The target is the crossover junction endodeoxyribonuclease RuvC from Chloroflexota: MLVLGVDPGTYKTGIGFVSSTNGDMAMTHSDVLSPPRSASLPDRLAWIHDRMIQIIDEIKPTVVAIERPFVSRNVKAAMAVGQAQAVAMIAASHCSIPVVNYSPREVKKAVTDHGGSSKEQVQGMVGVLLGISEPLEPSDRADALAVAICHINNSLMVDVEMRE

The starting design is a 67-residue minibinder: NILKRIFRLSERVDKYIAAKFERIKKNGNYTFESIGEIRDLEEFFGKYVKKMIEKLLRKEAKKLRKR

In silico complex, binder last:
């Protein structure tokens, strides 16, 4: 199984590819998609869409896992994340790759087994689970990998529950 | 095999912590805060490994009862 994890944003969209064989996970690629900052919002979204299609078509992951926006006091920020999420979903659909969406809480809990984990704890667990001891910079890379790990771990959790 | 996975996880924890400590040492940033962060991470990773072992043992116990 090869999972593409996506941390959506209109200025920076994190991507991370995680392979899984019998629960053994490894990062195969990660990057941050950064459209030109001077571009308008529509042009940034189009740029992200085209790059996502290119990457998905080249690598052909088995599934795309995307983090949902978190709606709080900053509704504009949440909307921008939702726009980038939709673009990633459309790109995956055009490539005939299935999409699964996860909340930020689901991602954090799946990676650390603790819903109240700090950013340092999440980033640390991403490094530990993938065998990466170097800093994952910028943090958008670690966030995207966490989404991919979340999907892999949720697949294992469903199997355990179904057997009970 | 389950034992190999547990060993690998423990080795990765050790490598991650050692690398973080070496970066603090190299940068000369010995503070109560930076050392405390490493200690908190070690404790956090230890709890995670313990939970993973417990989950694996519970899964094996269920397999034995179903026979």
């Amino acid at each position: 199984m090869l999972v593409l994890g996506v941390d959506p944003g209109t200025y920076k969209t994190g991507i991370g590819f995680v392979s899984s064989t019998n629960g053994d996970m490894a990062m195969t690629h990660s990057d941050v998609l950064s459209p030109p900052r001077s571009a308008s919002l529509p042009d940034r979204l189009a740029w992200i869409h085209d790059r996502m299609i290119q990457i998905i078509d080249e690598i052909k992951p088995t599934v795309v896992a995307i983090e949902r926006p978190f709606v709080s006091r900053n509704v504009k920020a949440a909307m921008a994340v939702g726009q980038a999420q939709a673009v990633a979903m459309i790109a995956a659909s055009h490539c005939s790759i299935p999409v699964v969406n996860y909340s930020p809480r689901e991602v954090k809990k799946a990676v650390t087994d603790h819903g109240g984990s700090s950013k340092e704890q999440v980033q640390g667990m991403v490094g530990v689970l993938l065998g990466i001891s170097e800093p994952l910079e910028p943090s958008d890379r670690a966030d995207a990998l966490a989404v991919a790990i979340c999907h892999i771990n949720n697949s294992l959790m469903v199997d355990v529950e179904m057997r009970e | 095999n389950i034992l190999k996975r547990i060993f690998r996880l423990s080795e990765r924890v050790d490598k991650y912590i050692a690398a973080k400590f070496e970066r603090i040492k190299k940068n000369g940033n010995y503070t109560f805060e930076s050392i405390g962060e490493i200690r908190d991470l070690e404790e956090f990773f230890g709890k995670y490994v313990k939970k993973m072992i417990e989950k694996l043992l519970r899964k094996e116990a269920k397999k034995l009862r179903k026979r």

The binder's two helices lie against a target helix that includes Glu120 through Leu129, and reach the flanking stretches around the target's Thr112 and Ser133. Every structure and outcome here comes from computation, not from experiment. Each round makes swaps in the template, the best binder so far.

Does the variant with Tyr16Trp, Leu41Met, Phe44Leu and Lys55Glu weaken or strengthen predicted association? Tyr16, in the first helix, covers the target's Gly124, Gly127 and Val128. In the second, Leu41 meets target Gln121, Phe44 rests against Thr112, Gln121 and Met125, and Lys55 pairs with Asp113.

It weakens it greatly, leaving no reliable pose. Glu55 would face a like charge, but the other swaps could equally be responsible.

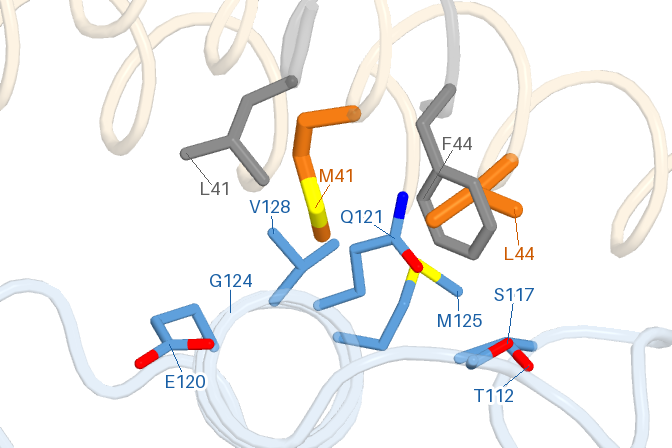
Phe44Leu and Leu41Met near target Thr112, Gln121 and Met125, with old side chains gray, new ones orange and target residues blue. Throughout, dashed lines are the polar contacts of just the one model drawn; the description keeps to bonds found in a majority of the models.

Say whether Arg5Lys, Leu41Thr and Phe44Thr together hurt or help predicted binding. Arg5, early in the first helix, grazes the target's Asn22 and Gly23, while Leu41 and Phe44 flank its Gln121.

They hurt. Lys5 hydrogen-bonds to the target's Asn22 backbone and Thr41 to its Gln121, while Thr44 shifts to its His114. Binder Val13 loses target Val128. The new polar bonds apparently cannot repay the lost hydrophobic contact.

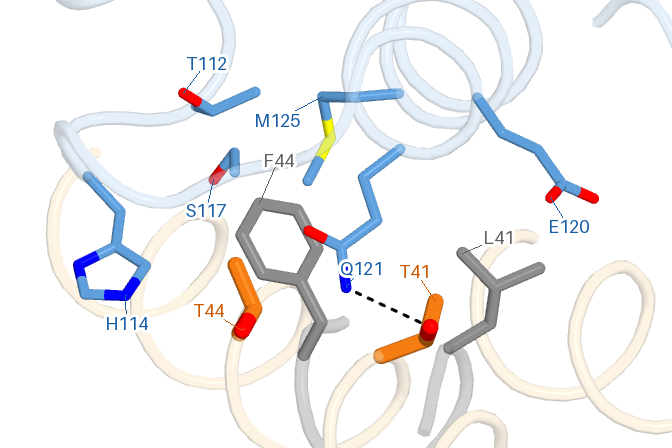
Phe44Thr and Leu41Thr near target Thr112, His114 and Gln121.

Say whether combining Ala19Val, Phe44Ala, Phe45Tyr and Lys59Arg raises predicted binding. Ala19 touches the target's Ser133, Phe44 its Thr112, Gln121 and Met125, and Phe45 its Gly124, Met125 and Val128. Lys59 has no steady partner.

It doesn't; it lowers it sharply, and the placement becomes uncertain. Removing one ring and adding a hydroxyl to its neighbour may spoil the nonpolar contact, though neither change is isolated.

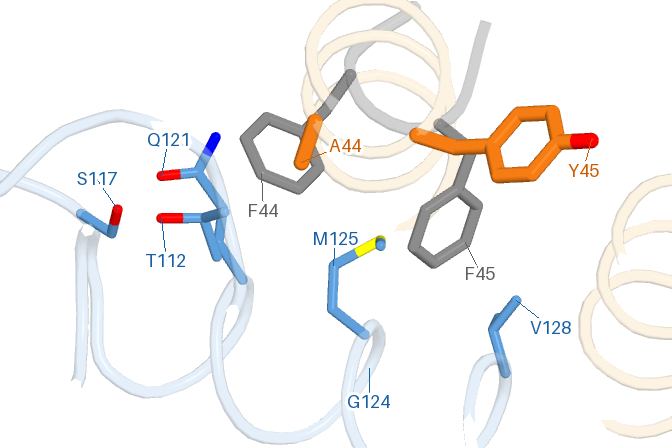
Phe44Ala and Phe45Tyr near target Gln121, Gly124, Met125 and Val128.

Is the Tyr16Arg, Lys51Glu, Lys66Glu variant predicted to bind better, worse or the same as the template? Tyr16 lies over the target's helix glycines, Lys51 brushes its Asp113, and Lys66, near the binder's end, has no lasting contact.

Far worse, with no dependable pose. Arg16 would bring charge onto a nonpolar patch and Glu51 would approach an acid, either of which could contribute.

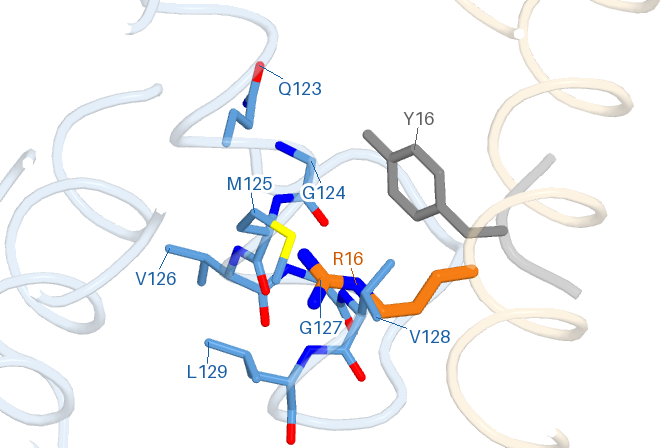
Tyr16Arg, laid onto the earlier design's pose, near target Gly124, Gly127 and Val128.

Does Gly46Gln disrupt the predicted association? Gly46 sits within the second helix and has no steady contact with the target.

No, association is promoted, and this becomes the template. Gln46 finds no partner either, but binder Tyr16 gains target Ser133 and binder Lys66 pairs with target Glu164. Glutamine favors a helix more than glycine does, so the benefit may come from a steadier scaffold.

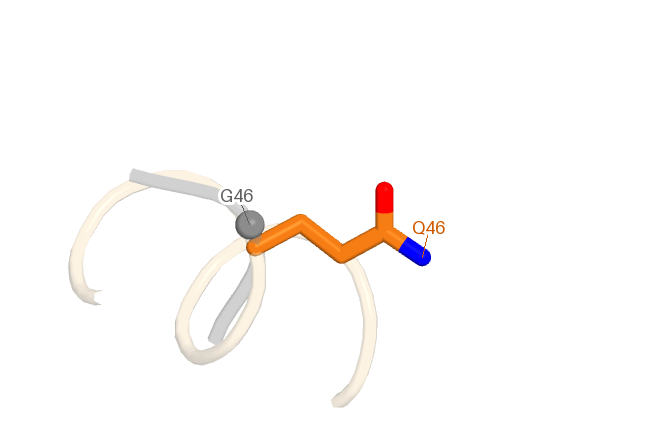
Gly46Gln, with no target residue close enough to draw.

Do Leu9Glu, Phe44His, Lys55Tyr and Lys62Met weaken or strengthen modelled association? Leu9, in the first helix, skims the target's Val128 and Leu129. Phe44 contacts its Thr112 and Gln121, Lys55 pairs with its Asp113, and Lys62 is free.

They weaken it severely, and no trustworthy pose emerges. Placing an acid by nonpolar residues and removing a salt bridge are both plausible costs, as is changing the ring.

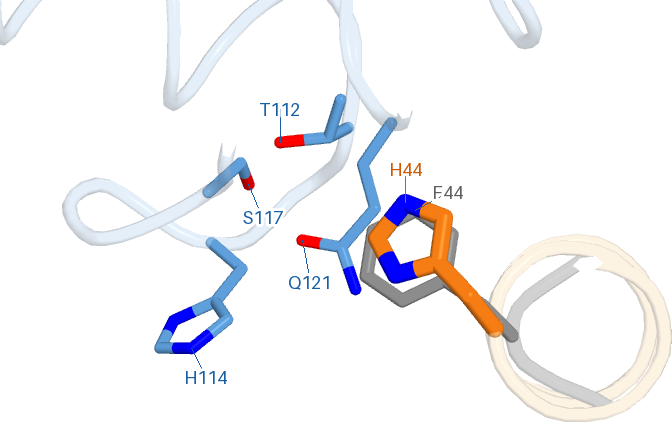
Phe44His, laid onto the earlier design's pose, near target Thr112 and Gln121.

Say whether Phe44His alone hurts or helps predicted binding. The phenyl ring leans on the target's Thr112 and Gln121.

It hurts badly. His44 keeps those neighbours and reaches target Met125, yet binder Tyr48 loses target Thr112 and the bridge from binder Lys55 to target Asp113 breaks. This position seems to need a large nonpolar ring, which fits the losses in the variants carrying leucine, threonine and alanine.

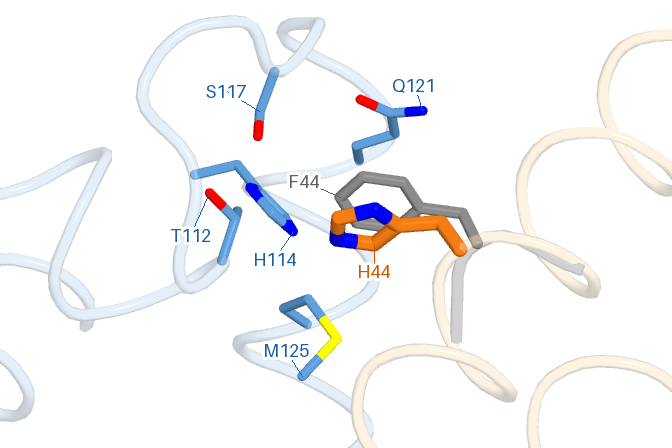
Phe44His near target Thr112, Gln121 and Met125.

Say whether Glu37Arg raises predicted binding. Glu37, early in the second helix, lay near the like-charged target Glu120 in the starting design but has no steady contact in the template.

It doesn't; binding is about flat, and the swap is dropped. Arg37 finds no lasting partner, perhaps because binder Lys20 already pairs with target Glu120. Binder Tyr16 and Lys66 lose their recently gained contacts at little apparent cost.

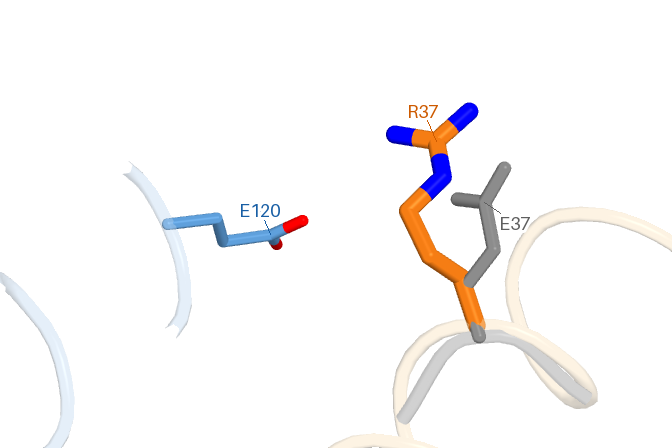
Glu37Arg near target Glu120.

Is Lys62Arg better, worse or the same as the template for predicted binding? Lys62 lies far along the second helix, without a regular partner.

About the same, so the template stays. Arg62 forms a salt bridge with target Glu164 while binder Lys66 gives up its own, which looks like an even trade.

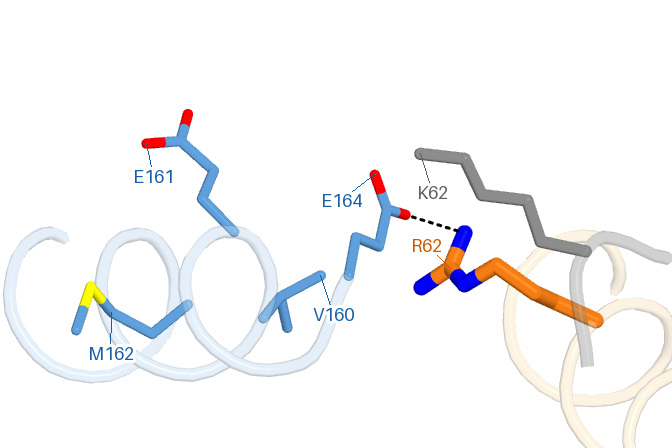
Lys62Arg near target Val160 and Glu164.

Does Lys59Leu disrupt the modelled association? Lys59, also late in the second helix, only grazes the target's Val160.

Yes, it is heavily disrupted, and the binder has no reliable placement. So faint a contact does not explain so large a loss.

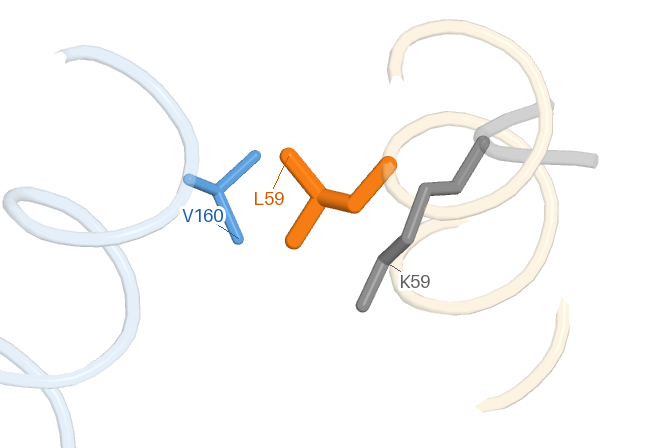
Lys59Leu near target Val160.

Does the Arg12Asn, Lys20Gln, Glu37Arg variant weaken or strengthen predicted association? In the first helix, Arg12 rests on the target's Val128 and Gly131 and hydrogen-bonds to its Leu129 backbone, while Lys20 pairs with its Glu120. Glu37 has no steady partner.

It strengthens it, and all three swaps enter the template. Asn12 keeps the same neighbours but bonds to the target's Val128 backbone. Gln20 merely brushes target Ser133, and Arg37 now lies against target Glu120 in a salt bridge. Since Glu37Arg alone changes little, removing Lys20 may free that acid for the arginine, though Asn12 could also supply the gain.

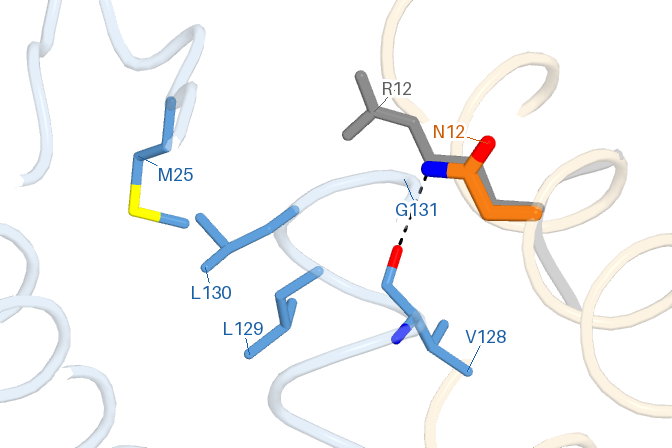
Arg12Asn near target Val128, Leu129 and Gly131.

Say whether Val13Ile, Arg23Val and Leu41Phe hurt or help predicted binding. Val13 meets the target's Val128, Arg23 reaches from the first helix to its Pro135, and Leu41 sits against its Glu120 and Gln121.

They hurt greatly, leaving the pose unresolved. Extra bulk at 13 or 41 may crowd the target helix, and valine may be too short at 23, but these effects cannot be separated.

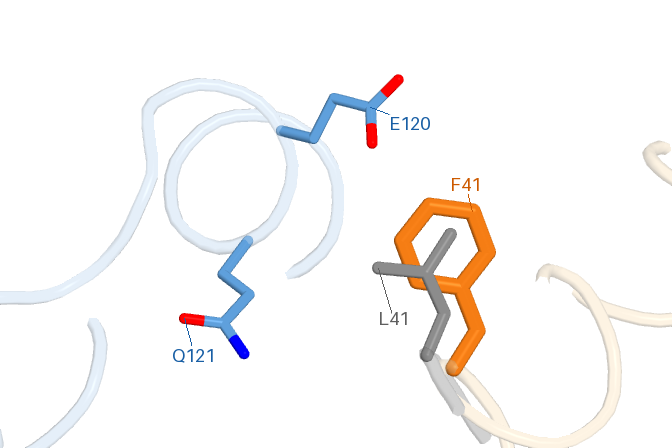
Leu41Phe near target Glu120 and Gln121.

Say whether Arg8Gln, Leu9Glu and Asn12Ser raise predicted binding. Arg8 lightly touches the target's Asp24, Leu9 nestles against its Leu129, and Asn12 bonds to its Val128 backbone.

They don't; they lower it steeply, with no credible pose. Glu9 again puts charge beside a hydrophobic surface, though the shorter Ser12 might also miss the backbone bond.

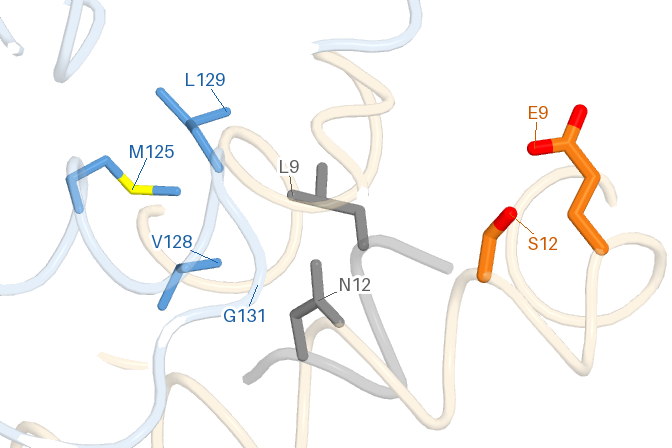
Asn12Ser and Leu9Glu, laid onto the earlier design's pose, near target Val128 and Leu129.

Is Tyr16Leu predicted to bind better, worse or the same as the template? Tyr16 spans the target's Gly124, Val128 and Ser133.

Far worse. Leu16 touches only the target's Gly124 and Gly127. Binder Tyr48 and Met52 gain contacts, but binder Leu41 slips off target Gln121. Glycines leave a flat patch on a helix, and tyrosine probably fits it in a way leucine cannot. The variants carrying arginine and the bulkier tryptophan are consistent with a particular fit here.

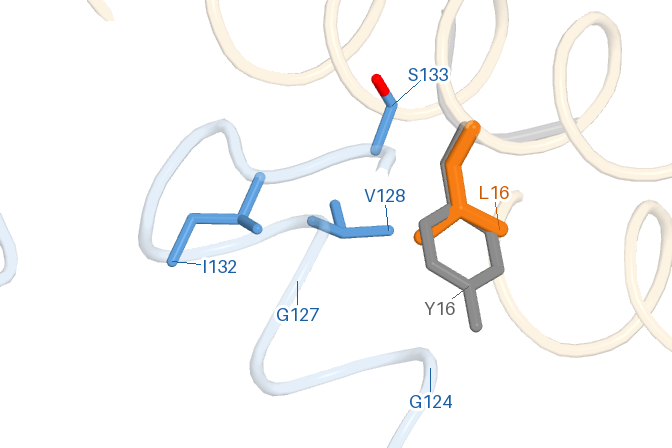
Tyr16Leu near target Gly124, Gly127, Val128 and Ser133.

Do Lys15Arg, Asn29Asp, Phe45Met and Met52Gln disrupt predicted association? Lys15 skims the target's Ser133, and Phe45 covers its Gly124, Met125 and Val128. Asn29, in the binder's loop, and Met52, in its second helix, lack steady contacts.

No, association is promoted, and all four join the template. Met45 keeps the ring's partners, Arg15 still skims target Ser133, Gln52 brushes target Asp113, and Asp29 stays free. Flexible, nonpolar methionine may settle more easily against the helix, but no single swap can be credited.

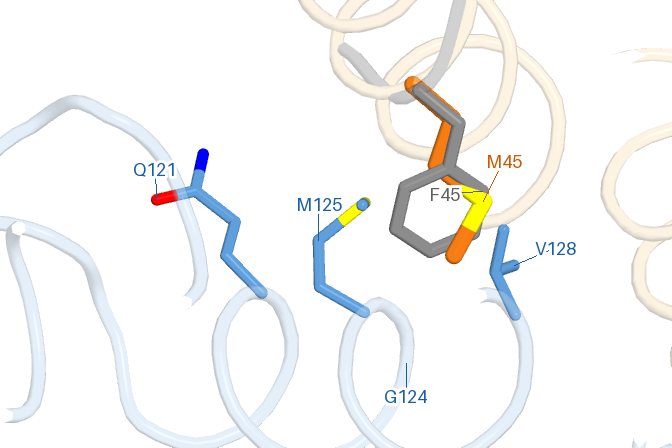
Phe45Met near target Gly124, Met125 and Val128.

Do Leu9Arg, Arg37Lys, Met45Arg and Lys51Ile weaken or strengthen modelled association? Leu9 contacts the target's Val128 and Leu129, and Met45 its Gly124, Met125 and Val128. Arg37 pairs with its Glu120, and Lys51 grazes its Asp113.

They weaken it drastically, and no dependable pose remains. The likeliest cost is burying arginines against the nonpolar patch, although the other swaps may add to it.

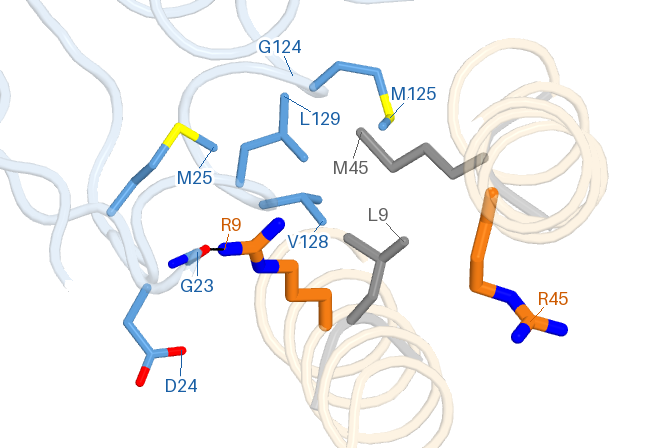
Leu9Arg and Met45Arg near target Met125, Val128 and Leu129.

Say whether Lys4Ala, Glu11Val and Lys62Arg hurt or help predicted binding. Lys4 and Glu11 lie in the first helix and Lys62 in the second, none in steady contact with the target.

Neither, so the template stands. The replacements also find no partners, which probably explains why so little changes.

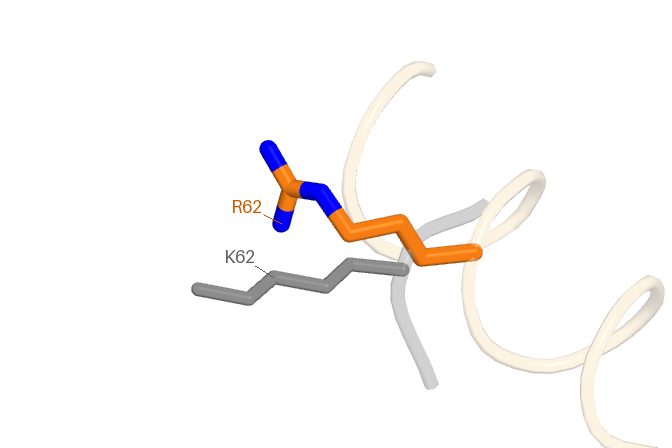
Lys62Arg, with no target residue close enough to draw.

The best design carries Arg12Asn, Lys15Arg, Lys20Gln, Asn29Asp, Glu37Arg, Phe45Met, Gly46Gln and Met52Gln, and is predicted to bind far better than the start: NILKRIFRLSENVDRYIAAQFERIKKNGDYTFESIGRIRDLEEFMQKYVKKQIEKLLRKEAKKLRKR

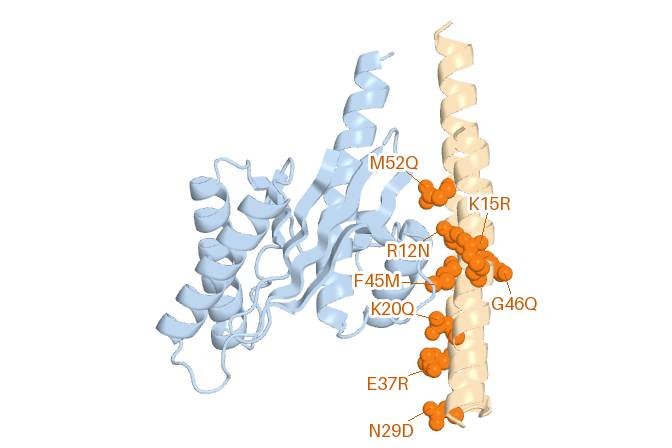
The final complex, with the target pale blue, the binder pale orange and side chains that differ from the start as orange spheres.

The predictions favor a binder that covers the target's patch from Gly124 to Leu129 with well-fitted, largely nonpolar side chains. Single swaps make the firmest case for tyrosine at binder position 16, over the glycines, and phenylalanine at 44, against target Thr112 and Gln121. Binder Leu9, Val13, Leu41, Met45 and Tyr48 complete that surface, though their individual worth is not isolated.

Around the rim, the favored design pairs binder Arg8 with target Asp24, Arg37 with Glu120 and Lys55 with Asp113, while binder Asn12 bonds to the target's Val128 backbone. Arg37 appears useful only in combination, here with Gln20 and Asn12. Away from the interface, the predictions prefer glutamine to glycine at binder position 46.

They argue against charge at binder positions 9, 16 and 45, smaller or more polar residues at 44, and leucine at 16 or, for unclear reasons, 59. Trading salt bridges near the binder's tail offers no expected gain.